# Reading the interface of a helical minibinder

The target is a mannosyl-glycoprotein endo-beta-N-acetylglucosamidase-like domain-containing protein from Candidatus Roizmanbacteria; the sequence shown may be just one domain of it. The site is largely helical, with leucine and isoleucine side chains lying beside several lysines. The binder has 65 residues and meets this surface with two helices joined by a loop.

Target sequence: MKKTITSSLFISILLFLPSFFPSMAYAQKTAENSAELINYQVQENSTIRFIKTKIVIKKVLDKYNSPLANSAETFTSTCIALDFDCYLLPAIAGLESSFGLYVYSNSNNPFGWGRGHTLFPNWSIAIKTVGKKLKEDYIDKGANSIEKIAPIYAESPTWALRVSYFRQIFEKEETNINFILTEKGVKL

Starting binder: DDDDDDDDERYLAVLLQHLLQLMLLLMIVLADGGDDNEDMIEEIARAIRNVMHPIAAFLRRRRAR

Structure prediction before any mutation:
Amino acid sequence: MKKTITSSLFISILLFLPSFFPSMAYAQKTAENSAELINYQVQENSTIRFIKTKIVIKKVLDKYNSPLANSAETFTSTCIALDFDCYLLPAIAGLESSFGLYVYSNSNNPFGWGRGHTLFPNWSIAIKTVGKKLKEDYIDKGANSIEKIAPIYAESPTWALRVSYFRQIFEKEETNINFILTEKGVKL
Amino acid sequence: DDDDDDDDERYLAVLLQHLLQLMLLLMIVLADGGDDNEDMIEEIARAIRNVMHPIAAFLRRRRAR
């Protein structure tokens, strides 16, 4: 019932939109840029980026039956607030704990901190704490890539390659979603 | 006067583009069929409503001309 009502609303909206497309081409020719229009574009792009990133993270984590799938909002808000690669923390969790499936008992530590023995009260605090540490002690000090983080963070000489493998899974899912958004009618 | 109309058309174009993107994202979430997507669906629906209000207001003003 709730889904049926929502679907009818979206079908009506989609049928209404084509009547306005001729005006969009003319609007793109205007060289005038007001700070107000630029601010609206930035705000709406940020909303779409937030939602898209959260969808990507959740879809990948669901495919792995990960308990971290319900933390997709925390992963997304953490990377956006701290301004770093949104797939970095999920990729580290993939390598260190198979996305939280294999953690030290009751540690809530999917990132291998303290050789897996560091205890966090819950997933959200683990994500925020590790994210803040990565930002402040690694990224802000010049270790702003997986390759630069690896020799500081990990003992294994293959850590960078393996984290990059997991990061690519999220990037591929984002590419799939972007393809849908571009091919199915979002071409402006 | 012409500059005002051009700015209004660009603003509408941006709003319609964002609406289309949000509707496509909603369709992606709905196609997954997961029962645990309710919070995501509500967030996207809220974002759609936030874009729909200025669209409706703009269309209402355009008819009044």
């Amino acid at each position: 019932m709730k889904k049926t009502i929502t679907s009818s609303l979206f079908i009506s909206i989609l049928l209404f939109l084509p009547s306005f497309f001729p005006s969009m081409a003319y609007a793109q020719k205007t060289a005038e840029n007001s700070a107000e229009l630029i601010n609206y574009q930035v705000q709406e792009n940020s909303t779409i980026r937030f939602i898209k990133t959260k969808i990507v993270i959740k879809k990948v984590l669901d495919k792995y039956n990960s308990p971290l799938a319900n933390s997709a909002e925390t992963f997304t808000s953490t990377c956006i607030a701290l301004d770093f690669d949104c797939y970095l923390l999920p990729a580290i969790a993939g390598l260190e704990s198979s996305f939280g499936l294999y953690v030290y008992s009751n540690s809530n530590n999917p990132f291998g901190w303290g050789r897996g023995h560091t205890l966090f009260p819950n997933w959200s605090i683990a994500i925020k704490t590790v994210g803040k540490k990565l930002k402040e002690d690694y990224i802000d000090k010049g270790a702003n890539s997986i390759e630069k983080i690896a020799p500081i963070y990990a003992e294994s000489p293959t850590w960078a390659l393996r984290v990059s493998y997991f990061r690519q899974i999220f990037e591929k899912e984002e590419t799939n979603i972007n393809f849908i958004l571009t091919e199915k009618g979002v071409k402006l | 006067d012409d500059d005002d109309d051009d700015d209004d058309e660009r603003y509408l174009a941006v709003l319609l583009q964002h609406l289309l993107q949000l509707m496509l994202l909603l369709m992606i979430v709905l196609a997954d069929g997961g029962d645990d997507n309710e919070d995501m669906i509500e967030e996207i629906a809220r974002a759609i409503r936030n874009v729909m209000h200025p669209i409706a207001a703009f269309l209402r003003r355009r008819r009044a001309r």

None of these binders has been made or tested, so all structures and binding effects are predictions. Each design adds substitutions to the template, meaning the best binder so far, and is compared with it. Substitutions always refer to the binder.

## Along the binder's helices

The first design combines p.Asp7Arg, p.His18Asn and p.Met40Thr. Asp7 has no steady partner, His18 lies against target Glu44 and Ile48 and hydrogen-bonds to Asn45, and Met40 rests on target Lys54, Ile55 and Lys58. The modelled interaction is about as strong as before, and the template stays. The shorter Asn18 keeps only target Ile48, while Thr40, Asp36 and Asn37 lose their interactions with target Lys58. New packing against target Lys52 and Phe50 may compensate.

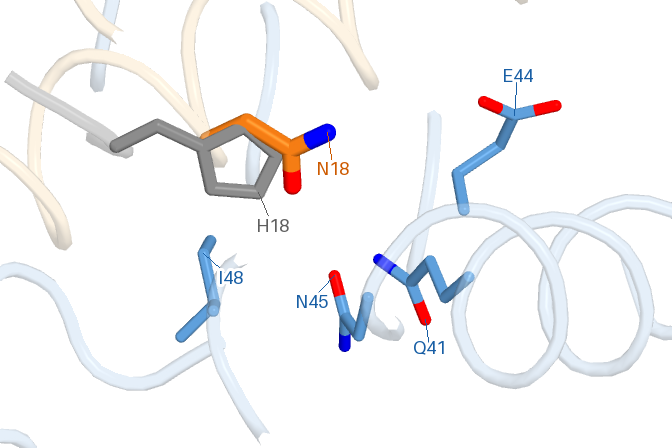
The p.His18Asn site, with the old side chain gray, the new one orange, and target Gln41, Glu44, Asn45 and Ile48 blue. In every panel, a dashed line is a polar contact in that particular model; a bond that most other predictions lack is treated as absent in the text.

Next come p.Glu9Leu and p.Leu20Tyr. Glu9 grazes target Tyr26, and Leu20 sits against target Leu17. Predicted stability hardly changes, so neither is kept. In a shifted pose, Leu9 has no steady partner and Tyr20 reaches target Gly185 as well as Leu17, suggesting room for a ring but little reward.

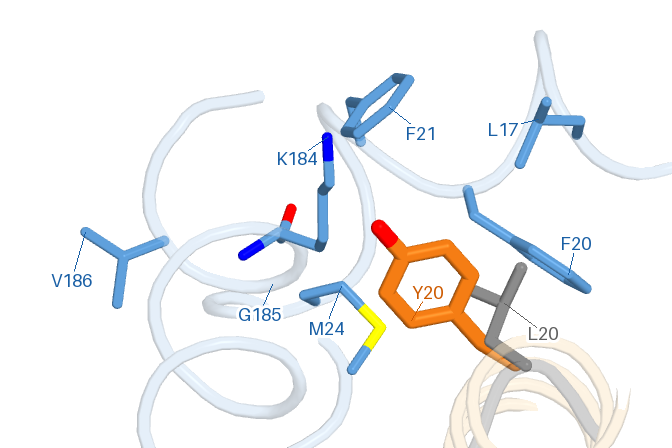
The p.Leu20Tyr site among target residues including Leu17, Met24 and Gly185.

Another design carries p.Asp7Glu, p.Asp32Ala and p.Asp36Gly. Asp7 is unengaged, Asp32 forms a salt bridge with target Lys59, and Asp36 pairs with target Lys58 while lying near the like-charged Asp62. The modelled interaction holds level, leaving the template in place. Both salt bridges disappear, and Glu7 approaches target Glu36. Relief of repulsion near Asp62 may offset these costs.

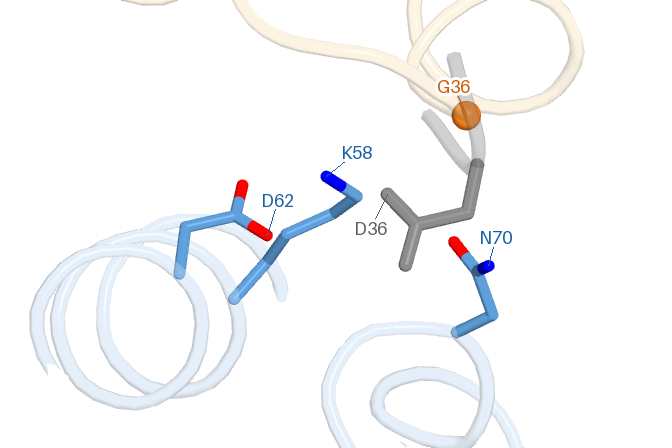
The p.Asp36Gly site beside target Lys58, Asp62 and Asn70.

Now p.Asp7Glu, at that unengaged position, accompanies p.Leu22Lys, which replaces a leucine resting on target Ile48. The pair is predicted to destabilize the complex severely and is dropped. No reliable binding arrangement emerges. Since Glu7 is tolerated in the preceding design, Lys22 is the likelier cause: placing a charge against a hydrocarbon surface strips away water without supplying a partner.

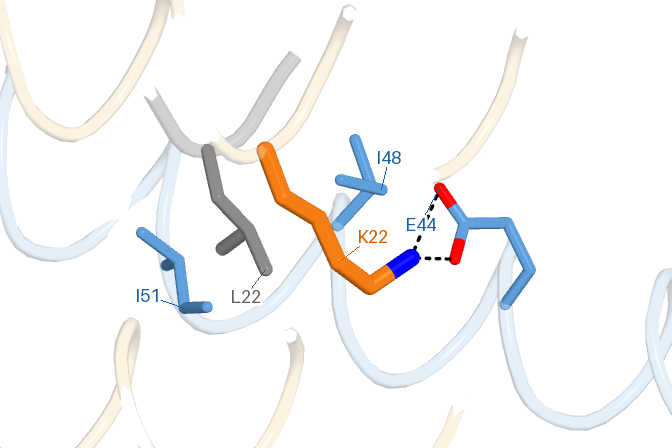
The p.Leu22Lys site with target Glu44, Ile48 and Ile51.

The substitutions p.Ala13Gly and p.Ile48Lys alter binder residues that have no persistent target contact. The modelled interaction gets weaker, and the template stands. Gly13 only brushes target Ala27, and Lys48 finds no partner, so the contacts explain little. Glycine's flexibility may loosen the first helix, or lysine may disturb the binder's own packing.

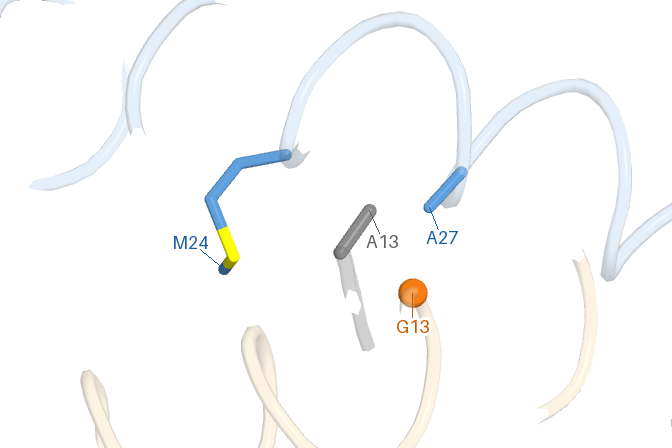
The p.Ala13Gly site near target Met24 and Ala27.

The following design pairs p.His18Asn with p.Asp36Gly. His18 meets target Glu44, Asn45 and Ile48, while Asp36 lies by target Lys58 and Asp62. Together they are predicted to stabilize the complex, and this becomes the template. Asn18 retains target Ile48, Gly36 skims Lys58, and binder Met23 and Leu25 gain packing against target Leu17 and Lys52, respectively. Less repulsion and a more flexible loop may help the helix settle. Each substitution has also appeared in a neutral combination, so neither earns the credit alone.

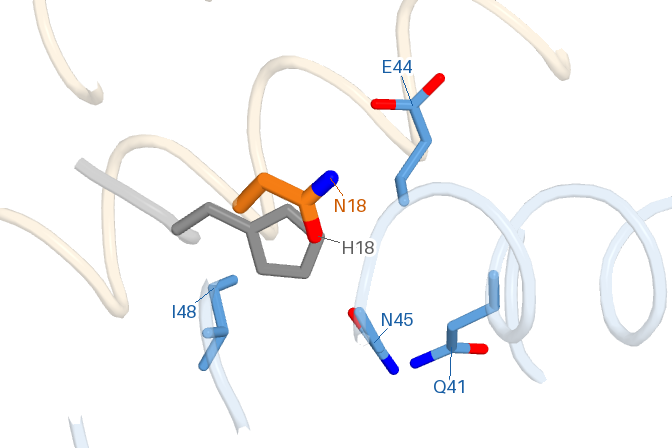
The p.His18Asn site facing target Gln41, Glu44, Asn45 and Ile48.

## The target-facing side of the first helix

On this template, p.Leu20Pro and p.Asp32Ala replace a leucine now touching target Met24 and the aspartate paired with target Lys59. The modelled interaction becomes much weaker, and both are discarded. The binder shifts, Pro20 has no steady contact, and Ala32 scarcely reaches Lys59. Proline is the probable cause, since it lacks the backbone amide hydrogen needed in the middle of a helix.

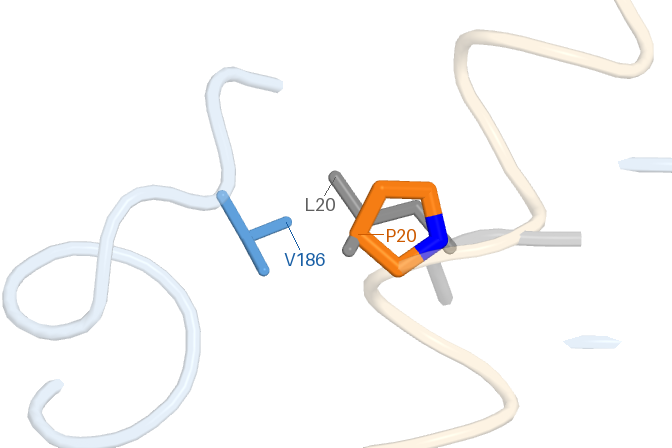
The p.Leu20Pro site near target Val186, with the old binder laid onto the new pose.

A related design joins p.Glu9Arg to p.Asp32Ala, changing the residues that graze target Tyr26 and pair with target Lys59. No appreciable change in stability is predicted, and the template remains. Arg9 lightly touches target Tyr26 and Thr30, the salt bridge is lost, and binder Val14 and Leu15 pick up target Tyr40. The bridge thus seems dispensable, which strengthens the case against Pro20.

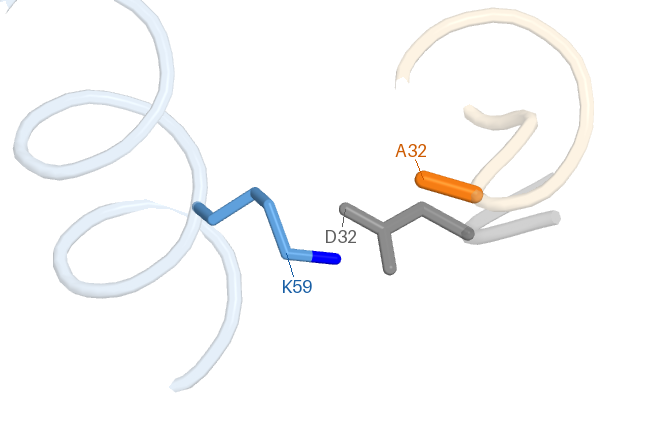
The p.Asp32Ala site opposite target Lys59.

Then p.Glu9Arg is combined with p.Asn18Gln, where Glu9 skims target Tyr26 and Asn18 leans on target Ile48. The modelled interaction stays much the same, so neither is adopted. Arg9 has no lasting contact, while the longer Gln18 keeps Ile48 and restores the hydrogen bond to target Asn45. Such a bond may bring little because it replaces bonds to water.

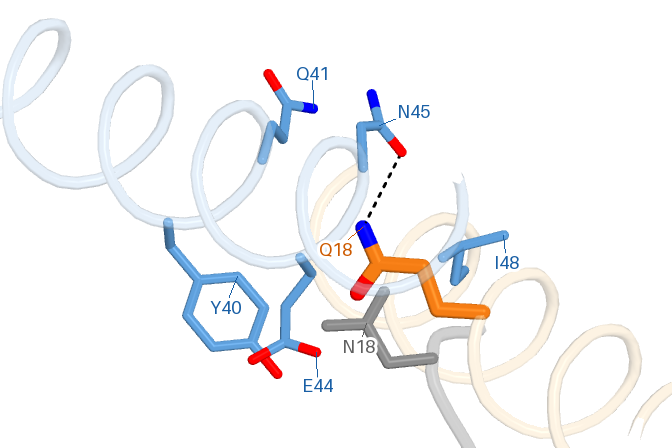
The p.Asn18Gln site with target Tyr40, Gln41, Glu44, Asn45 and Ile48.

The next set is p.Glu9Arg, p.Arg10Met and p.Leu25Lys. Glu9 borders target Tyr26, Arg10 lies on target Leu37, and Leu25 nestles among target Lys52, Ile55 and Leu181. Strong destabilization is predicted, and the set is rejected. The binder cannot be placed with confidence. Burying a charge at position 25 is the most plausible cause, although a contribution from Met10 cannot be excluded.

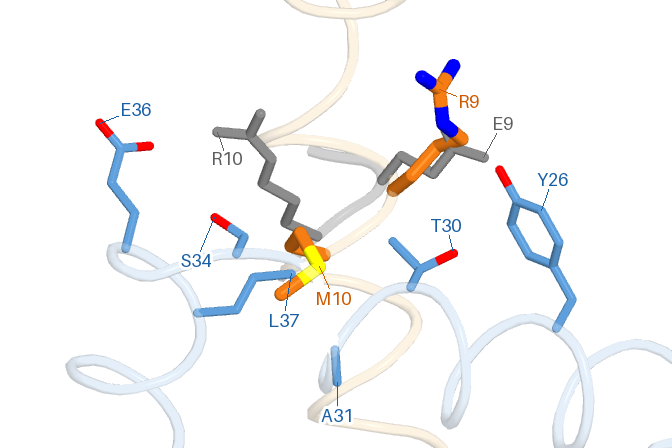
The p.Arg10Met and p.Glu9Arg sites near target Tyr26, Thr30 and Leu37, with the variant laid onto the template's pose.

With p.Gln17Ser and p.Met27Phe, the old contacts are faint: Gln17 with target Gln28 and Ala31, and Met27 with target Phe10 and Leu14. Predicted stability is essentially unchanged, and the template is retained. Ser17 settles against Gln28, whereas Phe27 finds no steady partner. Both positions appear peripheral.

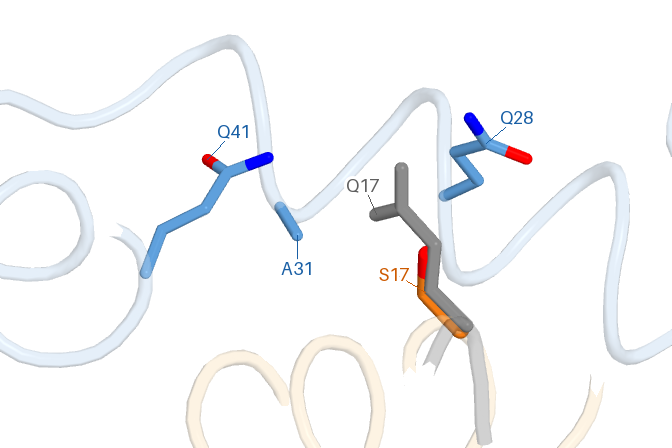
The p.Gln17Ser site beside target Gln28, Ala31 and Gln41.

## The loop and the second helix

In the loop, p.Gly34Ser and p.Asp35Pro replace an unengaged glycine and an aspartate that just reaches target Lys58. The modelled interaction gets stronger, and both enter the template. The pose shifts: Ser34 brushes target Lys58 and Asp62, and the Pro35 backbone hydrogen-bonds to Lys58, while some packing against target Phe10, Leu17 and Met24 is lost. Proline may hold the loop in a useful shape, though replacing glycine could also stiffen it.

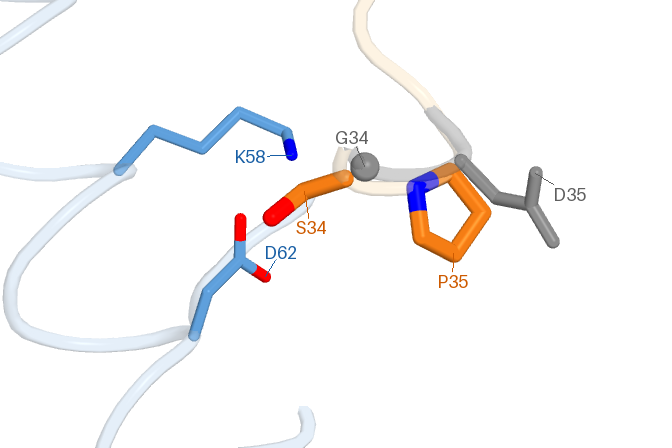
The p.Asp35Pro and p.Gly34Ser sites by target Lys58 and Asp62, with the old binder laid onto the new pose.

Consider next p.Val14Ile, p.Glu43Tyr and p.Val51Met. Val14 contacts target Leu37 and Gln41, and Val51 grazes target Tyr40 and Glu44. Glu43 touches target Ile51 and forms a salt bridge with Lys54, close to Glu73. This design is predicted to destabilize the complex greatly and is set aside. Ile14 keeps Gln41, Tyr43 lies on target Phe50 and Ile51, and Met51 meets Glu44. The salt bridge vanishes, and binder Ile28 leaves target Ile177 as the pose moves. The combined bulk may displace the helices, but no single cause is isolated.

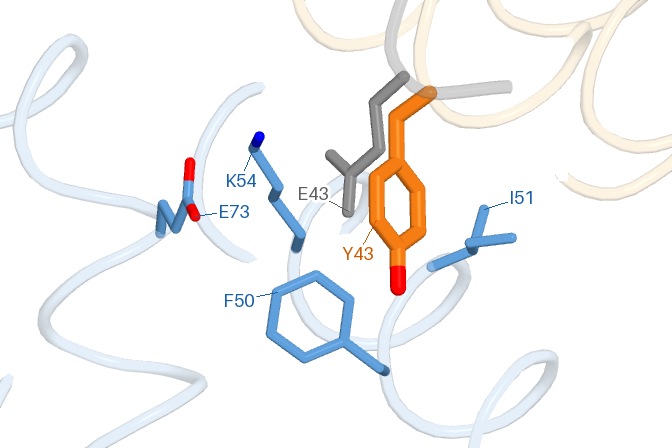
The p.Glu43Tyr site among target Phe50, Ile51, Lys54 and Glu73.

Another combination is p.Asp7Arg, p.Met40Thr and p.Val51Glu. Asp7 has no partner, Met40 spans target Lys54, Ile55 and Lys58, and Val51 skims target Tyr40 and Glu44. The modelled interaction strengthens, and all three are carried forward. In a shifted pose, Thr40 packs against Lys54 and Ile55 and hydrogen-bonds to Lys54, while binder Glu9 gains a hydrogen bond to target Tyr26. Arg7 and Glu51 make no steady contact. The new bonds may help, but Arg7 and Thr40 also occur in the neutral first design, so Glu51 or the remodelled loop may matter.

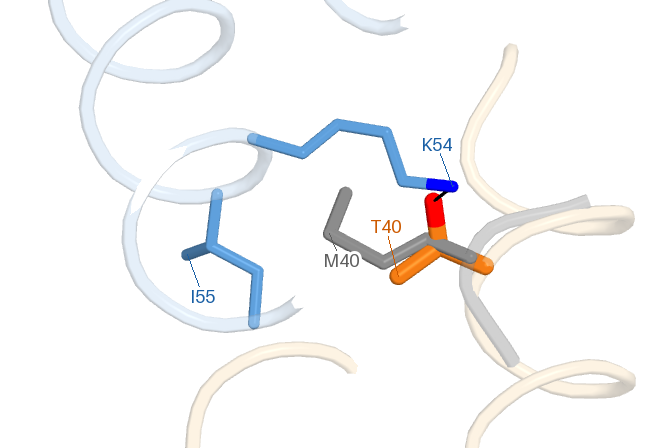
The p.Met40Thr site against target Lys54 and Ile55, with the old binder laid onto the new pose.

## The rim and centre of the interface

Near the amino terminus, p.Asp1Ser and p.Arg10Leu change residues with no steady target contact in this template. Predicted stability is about equal, and neither is retained. Ser1 stays free, while Leu10 meets target Ser34 and Leu37 as the binder shifts. Extra packing at this end apparently adds little.

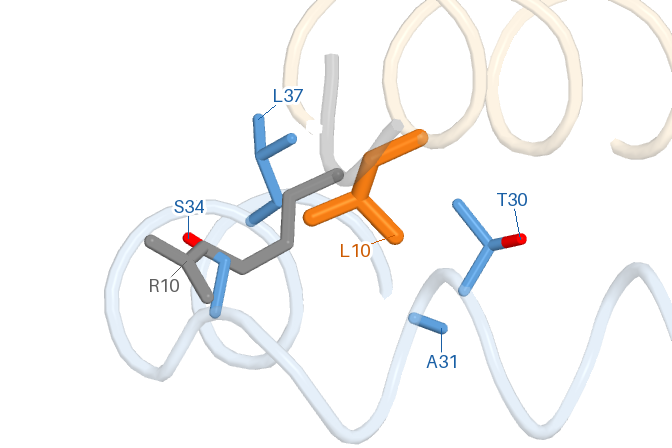
The p.Arg10Leu site with target Thr30, Ala31, Ser34 and Leu37.

The pair p.Asp6Glu and p.Glu43Leu alters an unengaged aspartate and the glutamate that rests on target Phe50 and Ile51 and bridges to Lys54 near Glu73. The modelled interaction is comparable, so the template stays. Glu6 remains free, and Leu43 preserves the nonpolar contacts. With a shift in pose, binder Asp39 takes over the salt bridge to Lys54, which may cover the loss.

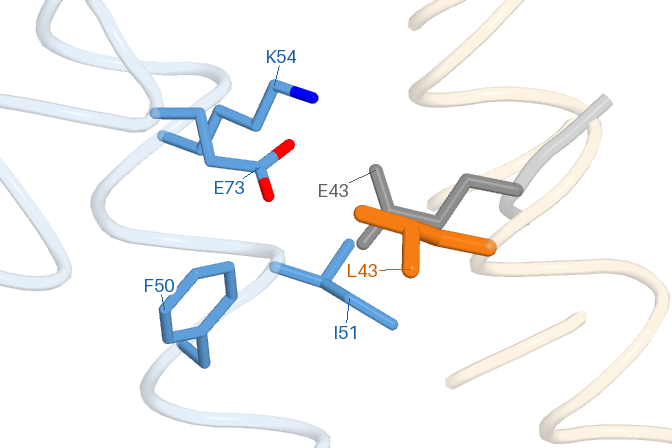
The p.Glu43Leu site beside target Phe50, Ile51, Lys54 and Glu73.

In the next design, p.Leu25Pro replaces the leucine among target Lys52, Ile55 and Leu181, and p.Glu43Lys reverses the charge paired with target Lys54. The complex is predicted to be far less stable, and both are dropped. No dependable pose is found. Proline probably distorts the helix and removes central packing, while Lys43 may also repel Lys54.

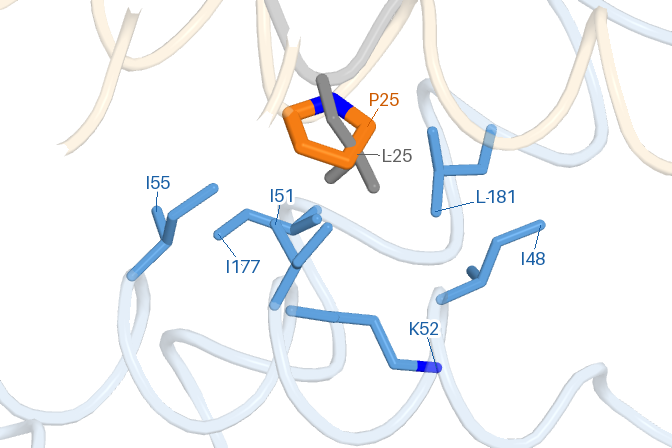
The p.Leu25Pro site near target Lys52, Ile55 and Leu181, with the variant laid onto the template's pose.

The substitutions p.Leu22Phe and p.Leu24Gln replace one leucine lying on target Ile48 and another on target Leu181 and Lys184. The modelled interaction barely changes, and the template holds. Phe22 spreads across target Thr47, Ile48 and Ile51, and Gln24 keeps the old partners. Position 22 seems to accept a larger nonpolar group, while position 24 may be exposed enough for an amide.

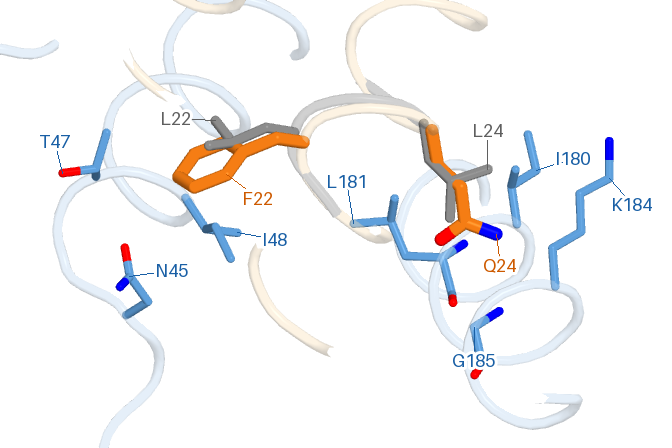
The p.Leu24Gln and p.Leu22Phe sites with target Thr47, Ile48, Leu181 and Lys184.

## The interface as a whole

The best design carries p.Asp7Arg, p.His18Asn, p.Gly34Ser, p.Asp35Pro, p.Asp36Gly, p.Met40Thr and p.Val51Glu. Its modelled interaction is much stronger than that of the starting binder, and its interface is predicted with confidence.

Final binder: DDDDDDRDERYLAVLLQNLLQLMLLLMIVLADGSPGNEDTIEEIARAIRNEMHPIAAFLRRRRAR

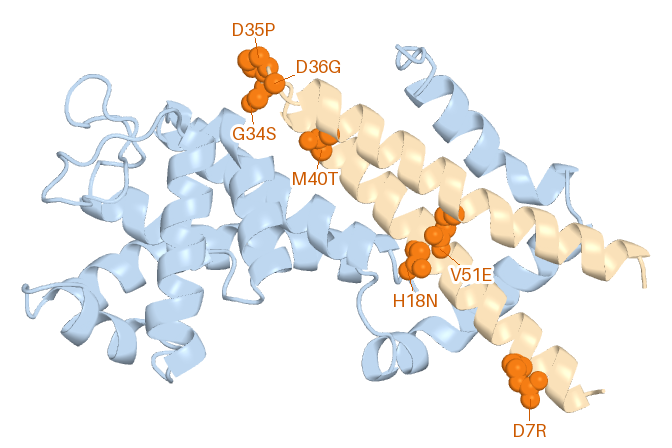
The whole final complex, with the target pale blue, the binder pale orange, and side chains that differ from the start as orange spheres.

The predictions favor an unbroken first helix with a nonpolar face. Binder Leu22, Leu25 and Val29 cover the patch formed by target Ile48, Lys52, Ile55 and Leu181. Binder Met23 and Ile28 reach target Leu14 and Ile180, and from the second helix, binder Ile44 and Ile48 meet target Ile51 and Phe10. Phenylalanine at 22 and glutamine at 24 are tolerated together, and a neutral amide suits position 18.

Around this core, the predictions favor a Ser34-Pro35-Gly36 loop, which offers its backbone to target Lys58 and removes acidic side chains near target Asp62. They also favor polar partners for target Lys54, supplied here by binder Thr40 and Glu43. The salt bridge from binder Asp32 appears optional, and added contacts at the rim bring little predicted gain.

The features to avoid are inferred from combined substitutions: lysine at binder positions 22 or 25, proline at 20 or 25, glycine at 13 together with lysine at 48, and simultaneous enlargement of 14, 43 and 51.